The starting design was a 70-residue minibinder that laid two helices against a largely helical face of a bacterial MPN domain-containing protein.

Target sequence: MGSQPTFNYSTADEVIDAAKHIMESMMEQRDTLLTSPDLVRQYLMMRLGRAEREIFCVIFLDNQNRLIAADDLFMGTIDGASVYPREVLKAALKYNAAAVLLAHNHPSGVVEPSQADQRITQRLQAALEFIDVRVLDHFVVSGTESTSFAERGLL

Starting binder sequence: QSSSESEADRAWLERVLKIIERALEQAERLLRRYERSSNSYSEPILRHLRRVIRGLRQAIQILQRILAQQ

Folding the sequences together gives this model.
Amino acid sequence: MGSQPTFNYSTADEVIDAAKHIMESMMEQRDTLLTSPDLVRQYLMMRLGRAEREIFCVIFLDNQNRLIAADDLFMGTIDGASVYPREVLKAALKYNAAAVLLAHNHPSGVVEPSQADQRITQRLQAALEFIDVRVLDHFVVSGTESTSFAERGLL
Amino acid sequence: QSSSESEADRAWLERVLKIIERALEQAERLLRRYERSSNSYSEPILRHLRRVIRGLRQAIQILQRILAQQ
Repeated sequence: MGSQPTFNYSTADEVIDAAKHIMESMMEQRDTLLTSPDLVRQYLMMRLGRAEREIFCVIFLDNQNRLIAADDLFMGTIDGASVYPREVLKAALKYNAAAVLLAHNHPSGVVEPSQADQRITQRLQAALEFIDVRVLDHFVVSGTESTSFAERGLL
Repeated sequence: QSSSESEADRAWLERVLKIIERALEQAERLLRRYERSSNSYSEPILRHLRRVIRGLRQAIQILQRILAQQ
């Protein structure tokens, strides 16, 4: 920002939205995800951590691991009946993505990946493989914690 | 401003503040890394990171002011 326009962060939501956009701009740069792996977890915790319902978010990446977009694709109880691989595939093709990061929150605050979470991840990985899109990780988040499938050996 | 809703909002804002502080630390570390290896092709990245750092510091200041008013 060159000169700073006068705008009122009269609500915390406005400041949080601004901070999310700044963090997205960091992830749009080459190599940020490789050199700052904690950044995406902090971003996802801020984006999803206060949601009262489960949200399934997909971050779409190009072939240099730069963020193209982050979409909240599904809401409500996240299970095999509520996550539709074709919608993820359509978005991946729209963005011309080379890879994705998957994320969802547990309103309970428990960030342990469930067996249903693992099955959904395997289904999406298989579907995206047909169009040469890699699933790099799946994060389960709350407002205070996060868990990575890759770190747990589940990817 | 002094309701139980306000206490929950305060706890969330304090967690958000810590998240943004960590992002700032990452941005500052990246800036130092690129400054050490900088050449003429690094200047757009350096300019971007300085802008990011300025924005994150501003967000921190605003959140701290909001929290102090409670």

The binder's first helix ran from a salt bridge with target R50, across a hydrophobic patch including I16, A19, M23 and M46, to a hydrogen bond with S36. Its second helix returned along target Q29, S25, I22, V15 and A12. Every structure and binding effect described here was computed, and none was measured.

## Step 1: V52K

Binder V52 rested against target I22 and M26. Its replacement with lysine was predicted to be deleterious. K52 touched I22 and S25 but left M26, and binder H48 lost its hydrogen bond to the S25 backbone. A long, charged side chain probably suited this hydrophobic spot poorly.

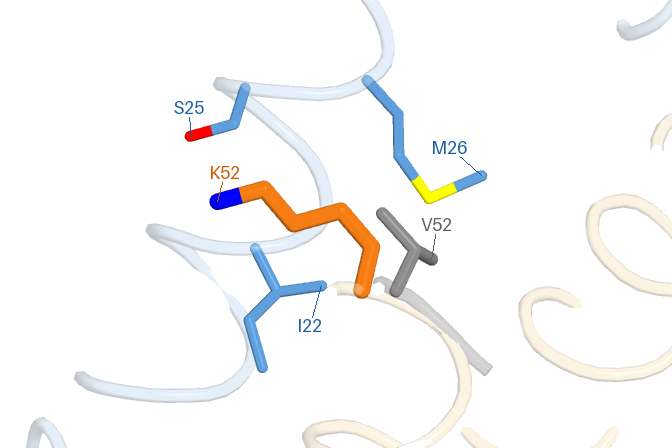
V52K beside target I22, S25 and M26, with the old side chain gray, the new one orange and target residues blue. The close-ups each come from a single predicted structure, whose polar contacts are dashed; only those that persist from model to model count as bonds in the text.

## Step 2: Y34W+G55T+L56W

Binder Y34 grazed target R30 and D31, G55 skimmed I22, and L56 sat against I22. Together, the replacements were expected to reduce affinity sharply. The variant could not be placed reliably on the target. Added bulk around I22 may have crowded the interface, though no replacement was isolated.

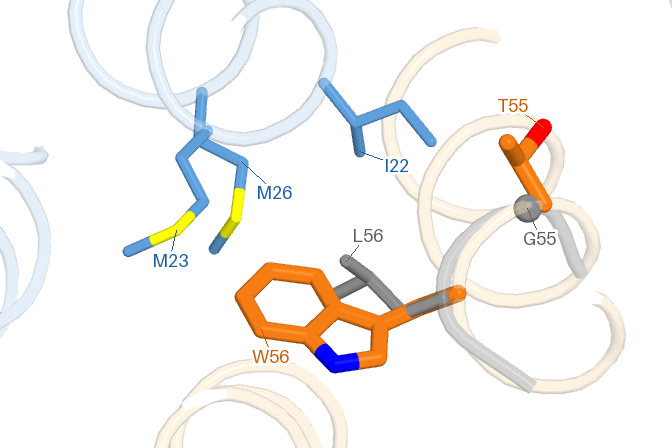
L56W and G55T, laid onto the earlier design's pose, near target I22, M23 and M26.

## Step 3: V16H

Binder V16 nestled against target I16 and M46. Histidine here was predicted to be strongly deleterious, leaving no dependable binding pose. Its larger, polar ring was probably hard to bury between hydrophobic side chains.

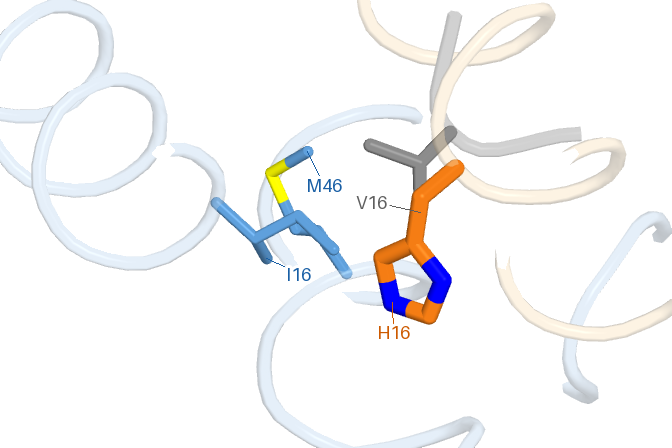
V16H with target I16 and M46.

## Step 4: L13A

Binder L13 covered target A12. Trimming it to alanine was expected to reduce affinity greatly, and the binder's position became uncertain. Leucine likely supplied the reach needed to meet so small a target side chain.

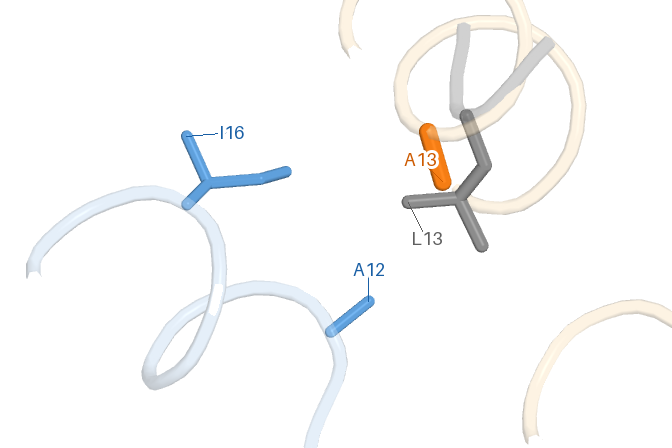
L13A with target A12 and I16.

## Step 5: R15Y

Binder R15 lay against T144 in a target loop. Tyrosine was predicted to be beneficial, and this variant became the baseline. Y15 kept T144 and added M45, while binder Q26 gained a packing contact with target S36. An uncharged, largely hydrophobic side chain plausibly fitted this surface better than arginine.

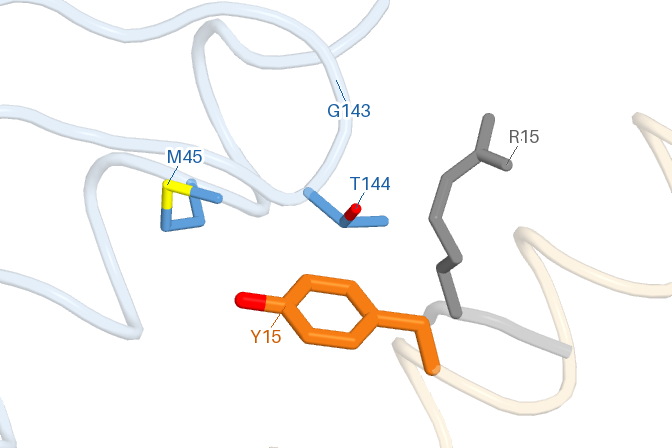
R15Y with target M45, G143 and T144.

## Step 6: Q26H+I45T+H48T

Binder Q26 touched target S36, I45 brushed Q29, and H48 met S25 and Q29, hydrogen-bonding to the S25 backbone. The set was predicted to be highly deleterious. H26 reached M26 and L39 as well as S36, and T45 still brushed Q29, but T48 kept only Q29. Losing the S25 bond may have outweighed the gains.

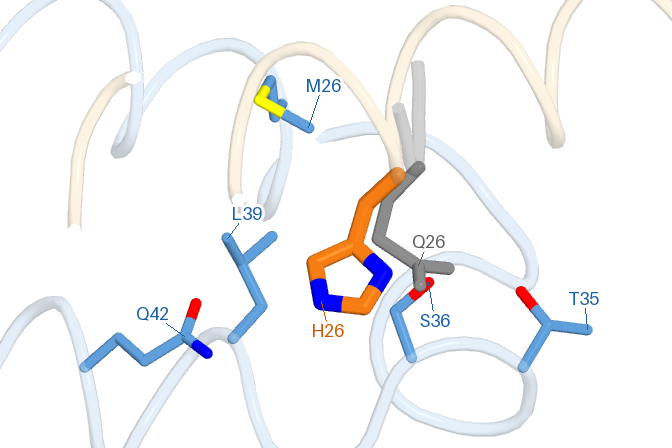
Q26H among target M26, S36 and L39.

## Step 7: L13N+I20F+Q26R

Binder L13 contacted target A12, I20 met A19 and M46, and Q26 touched S36. A steep reduction in affinity was expected, and no trustworthy pose emerged. Asparagine, like alanine in step 4, removed leucine's hydrophobic bulk, although the larger F20 or charged R26 could also have contributed.

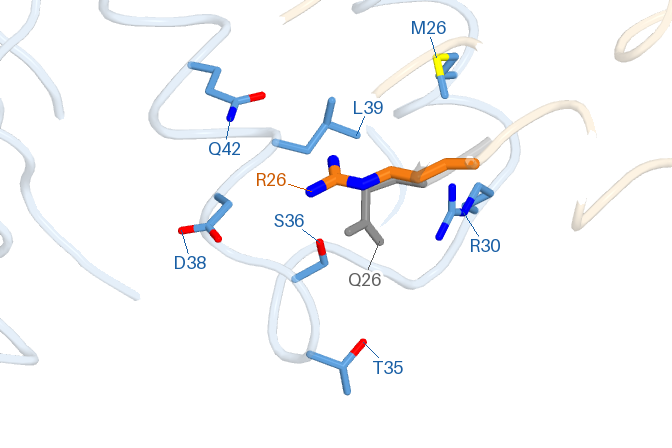
Q26R among target M26, S36, D38 and L39.

## Step 8: I19T+L30W+I66L

Binder I19 lay among target M23, Q42 and M46, L30 was only loosely near T32 and T35, and I66 touched A12. This combination was predicted to be deleterious. T19 lost M23, W30 reached M26 and R30, and L66 kept A12. Binder Q26 and Y34 gained target M26 and R30, respectively, while W12 lost G49. The smaller, polar threonine may have weakened the central patch, but its effect was not isolated.

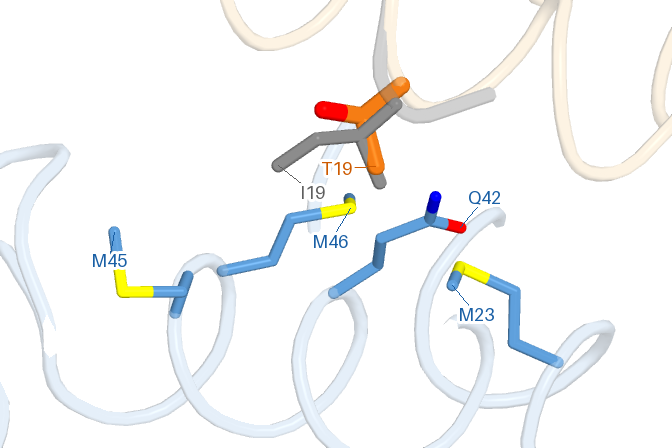
I19T with target M23, Q42 and M46.

## Step 9: Y15L

Binder Y15 spanned target M45 and T144. Leucine was predicted to be neutral, so the baseline kept tyrosine. L15 touched only T144, and binder R22 formed a salt bridge with target D38. Either that bridge compensated, or hydrophobic character mattered more here than reaching M45.

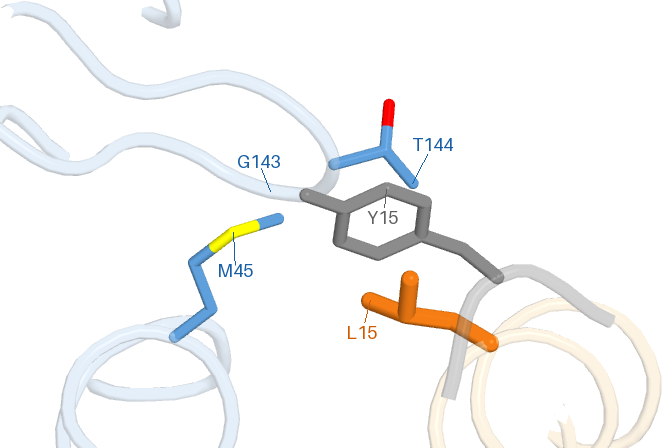
Y15L with target M45, G143 and T144.

## Step 10: L56M+L63G+R65Q

Binder L56 and L63 rested on target I22 and V15, respectively, while R65 had no persistent partner. These replacements were expected to reduce affinity severely, and the modelled complex was unreliable. Glycine removes a side chain and tends to destabilize helices, making L63G a suspect, but L56M also altered a hydrophobic contact.

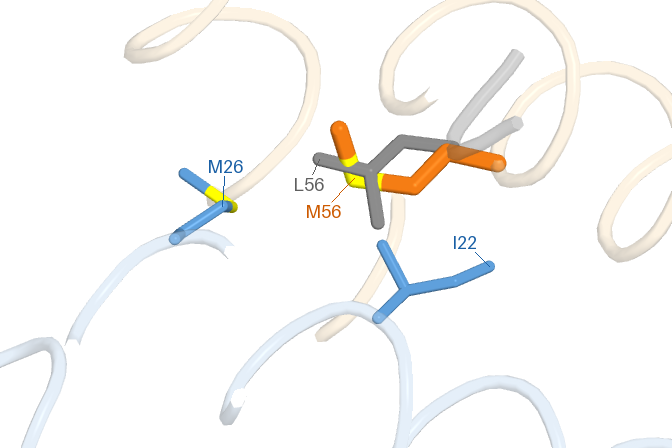
L56M with target I22 and M26.

## Step 11: L56Y

Tyrosine alone replaced binder L56, the neighbor of target I22. The prediction was strongly deleterious, with no credible placement of the binder. As with tryptophan in step 2, the space may not have accommodated a broad ring.

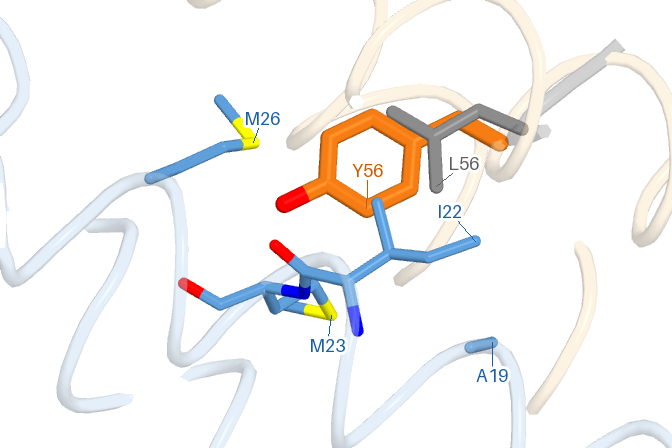
L56Y, laid onto the earlier design's pose, near target A19, I22, M23 and M26.

## Step 12: Y15L+H48Y+I62Y

Binder Y15 touched target M45 and T144, H48 met Q29 and bonded to the S25 backbone, and I62 contacted V15. The trio was expected to reduce affinity substantially. Yet L15 kept both partners, Y48 added hydrogen bonds to S25 and the M26 backbone, and Y62 added T11. Binder Q26 lost S36, but the contacts hardly explained so large a drop. Since Y15L alone had appeared neutral, the new tyrosines were likelier causes.

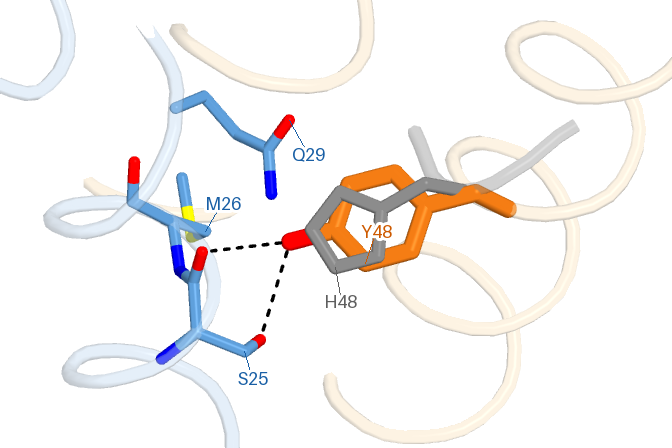
H48Y with target S25, M26 and Q29.

## Step 13: L56H

Binder L56, against target I22, was exchanged for histidine. This was predicted to be very deleterious, and the binder found no well-defined pose. With every variant at this position faring badly, the site appeared to need both leucine's shape and its nonpolar surface.

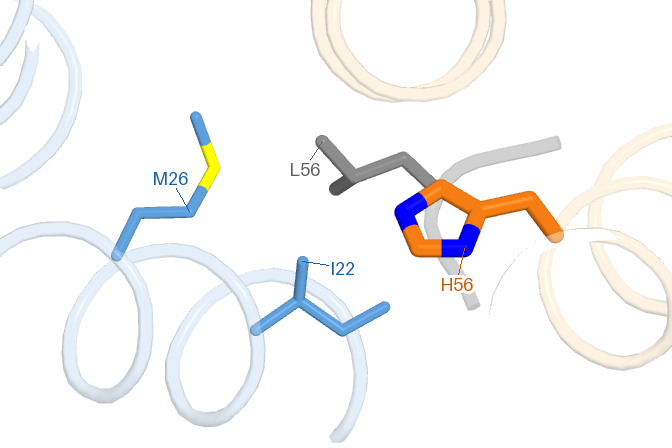
L56H with target I22 and M26.

## Step 14: D9E+Q26I+I62A

Binder D9 formed the salt bridge with target R50, Q26 touched S36, and I62 met V15. The replacements were expected to enhance affinity, and all three joined Y15 in the baseline. E9 kept the bridge, I26 spanned M26, S36 and L39, and A62 touched Y9 instead of V15.

Binder R29 and Y34 gained hydrogen bonds to target S36 and D31, respectively, and L30 reached T32. Meanwhile, binder W12 lost G49, I20 lost M46 and L63 lost V15, suggesting a small shift in seating. Isoleucine plausibly suited M26 and L39, but histidine had reached the same residues in step 6, and the credit belonged to the whole set.

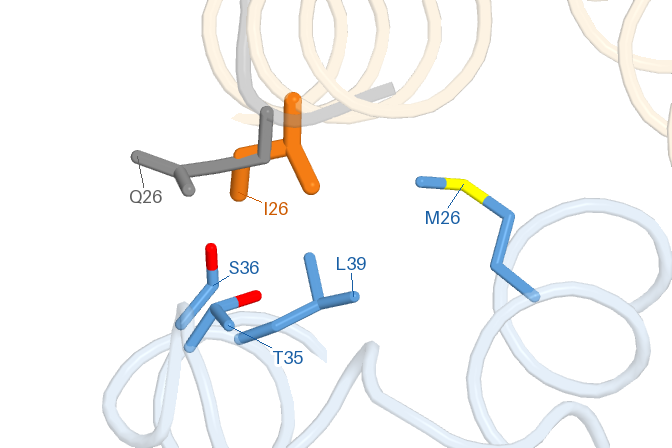
Q26I among target M26, S36 and L39.

## Step 15: W12Y

Binder W12 stretched across target M46, R50 and T144. Tyrosine was expected to reduce affinity. Y12 retained only R50, while binder L30 and I66 lost target T32 and A12, respectively. The smaller ring probably could not cover the same span.

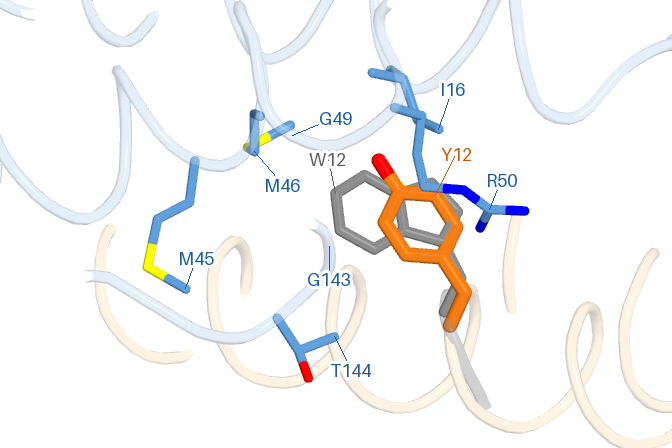
W12Y with target M46, R50 and T144.

## Step 16: A23D+I26S+I66L

Binder A23 faced target M23, I26 touched M26, S36 and L39, and I66 met A12. A large deleterious effect was predicted, and the binding pose was unresolved. Placing a charge against methionine and shrinking I26 to a polar serine were both plausible causes.

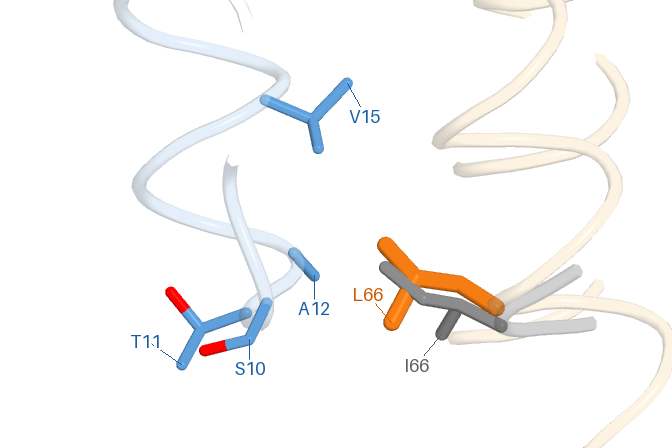
I66L with target T11, A12 and V15.

## What this target wants

The best design overall came from step 14 and carried D9E+R15Y+Q26I+I62A. Its interface was modelled with confidence, and it was predicted to bind better than the starting design.

Final binder sequence: QSSSESEAERAWLEYVLKIIERALEIAERLLRRYERSSNSYSEPILRHLRRVIRGLRQAIQALQRILAQQ

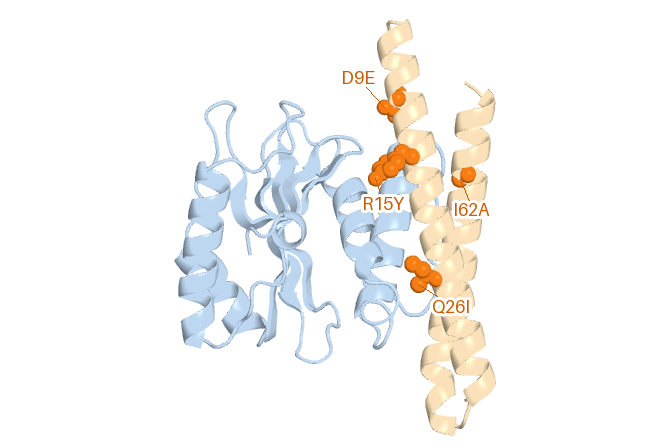
The final complex, with the target pale blue, the binder pale orange and side chains that differ from the start as orange spheres.

The predictions favored an aliphatic center on the binder: L13 over target A12, V16 against I16, V52 against I22 and M26, and L56 against I22. Beside it, they preferred tryptophan at binder position 12, spanning target M46, R50 and T144, and tyrosine or leucine over arginine at 15.

With evidence only from grouped replacements, they also favored hydrophobic I19, I20, A23 and I26 along the binder's first helix and a small residue at 62. Polar contacts sat around the rim, where binder E9, R29, Y34 and H48 met target R50, S36, D31 and the S25 backbone, respectively.

The modelled results argued against charged or polar groups in the hydrophobic center, rings at binder position 56, and smaller side chains at 12 or 13. Extra contacts alone did not ensure better predicted binding, and matching each side chain's size and polarity to its site appeared to matter more.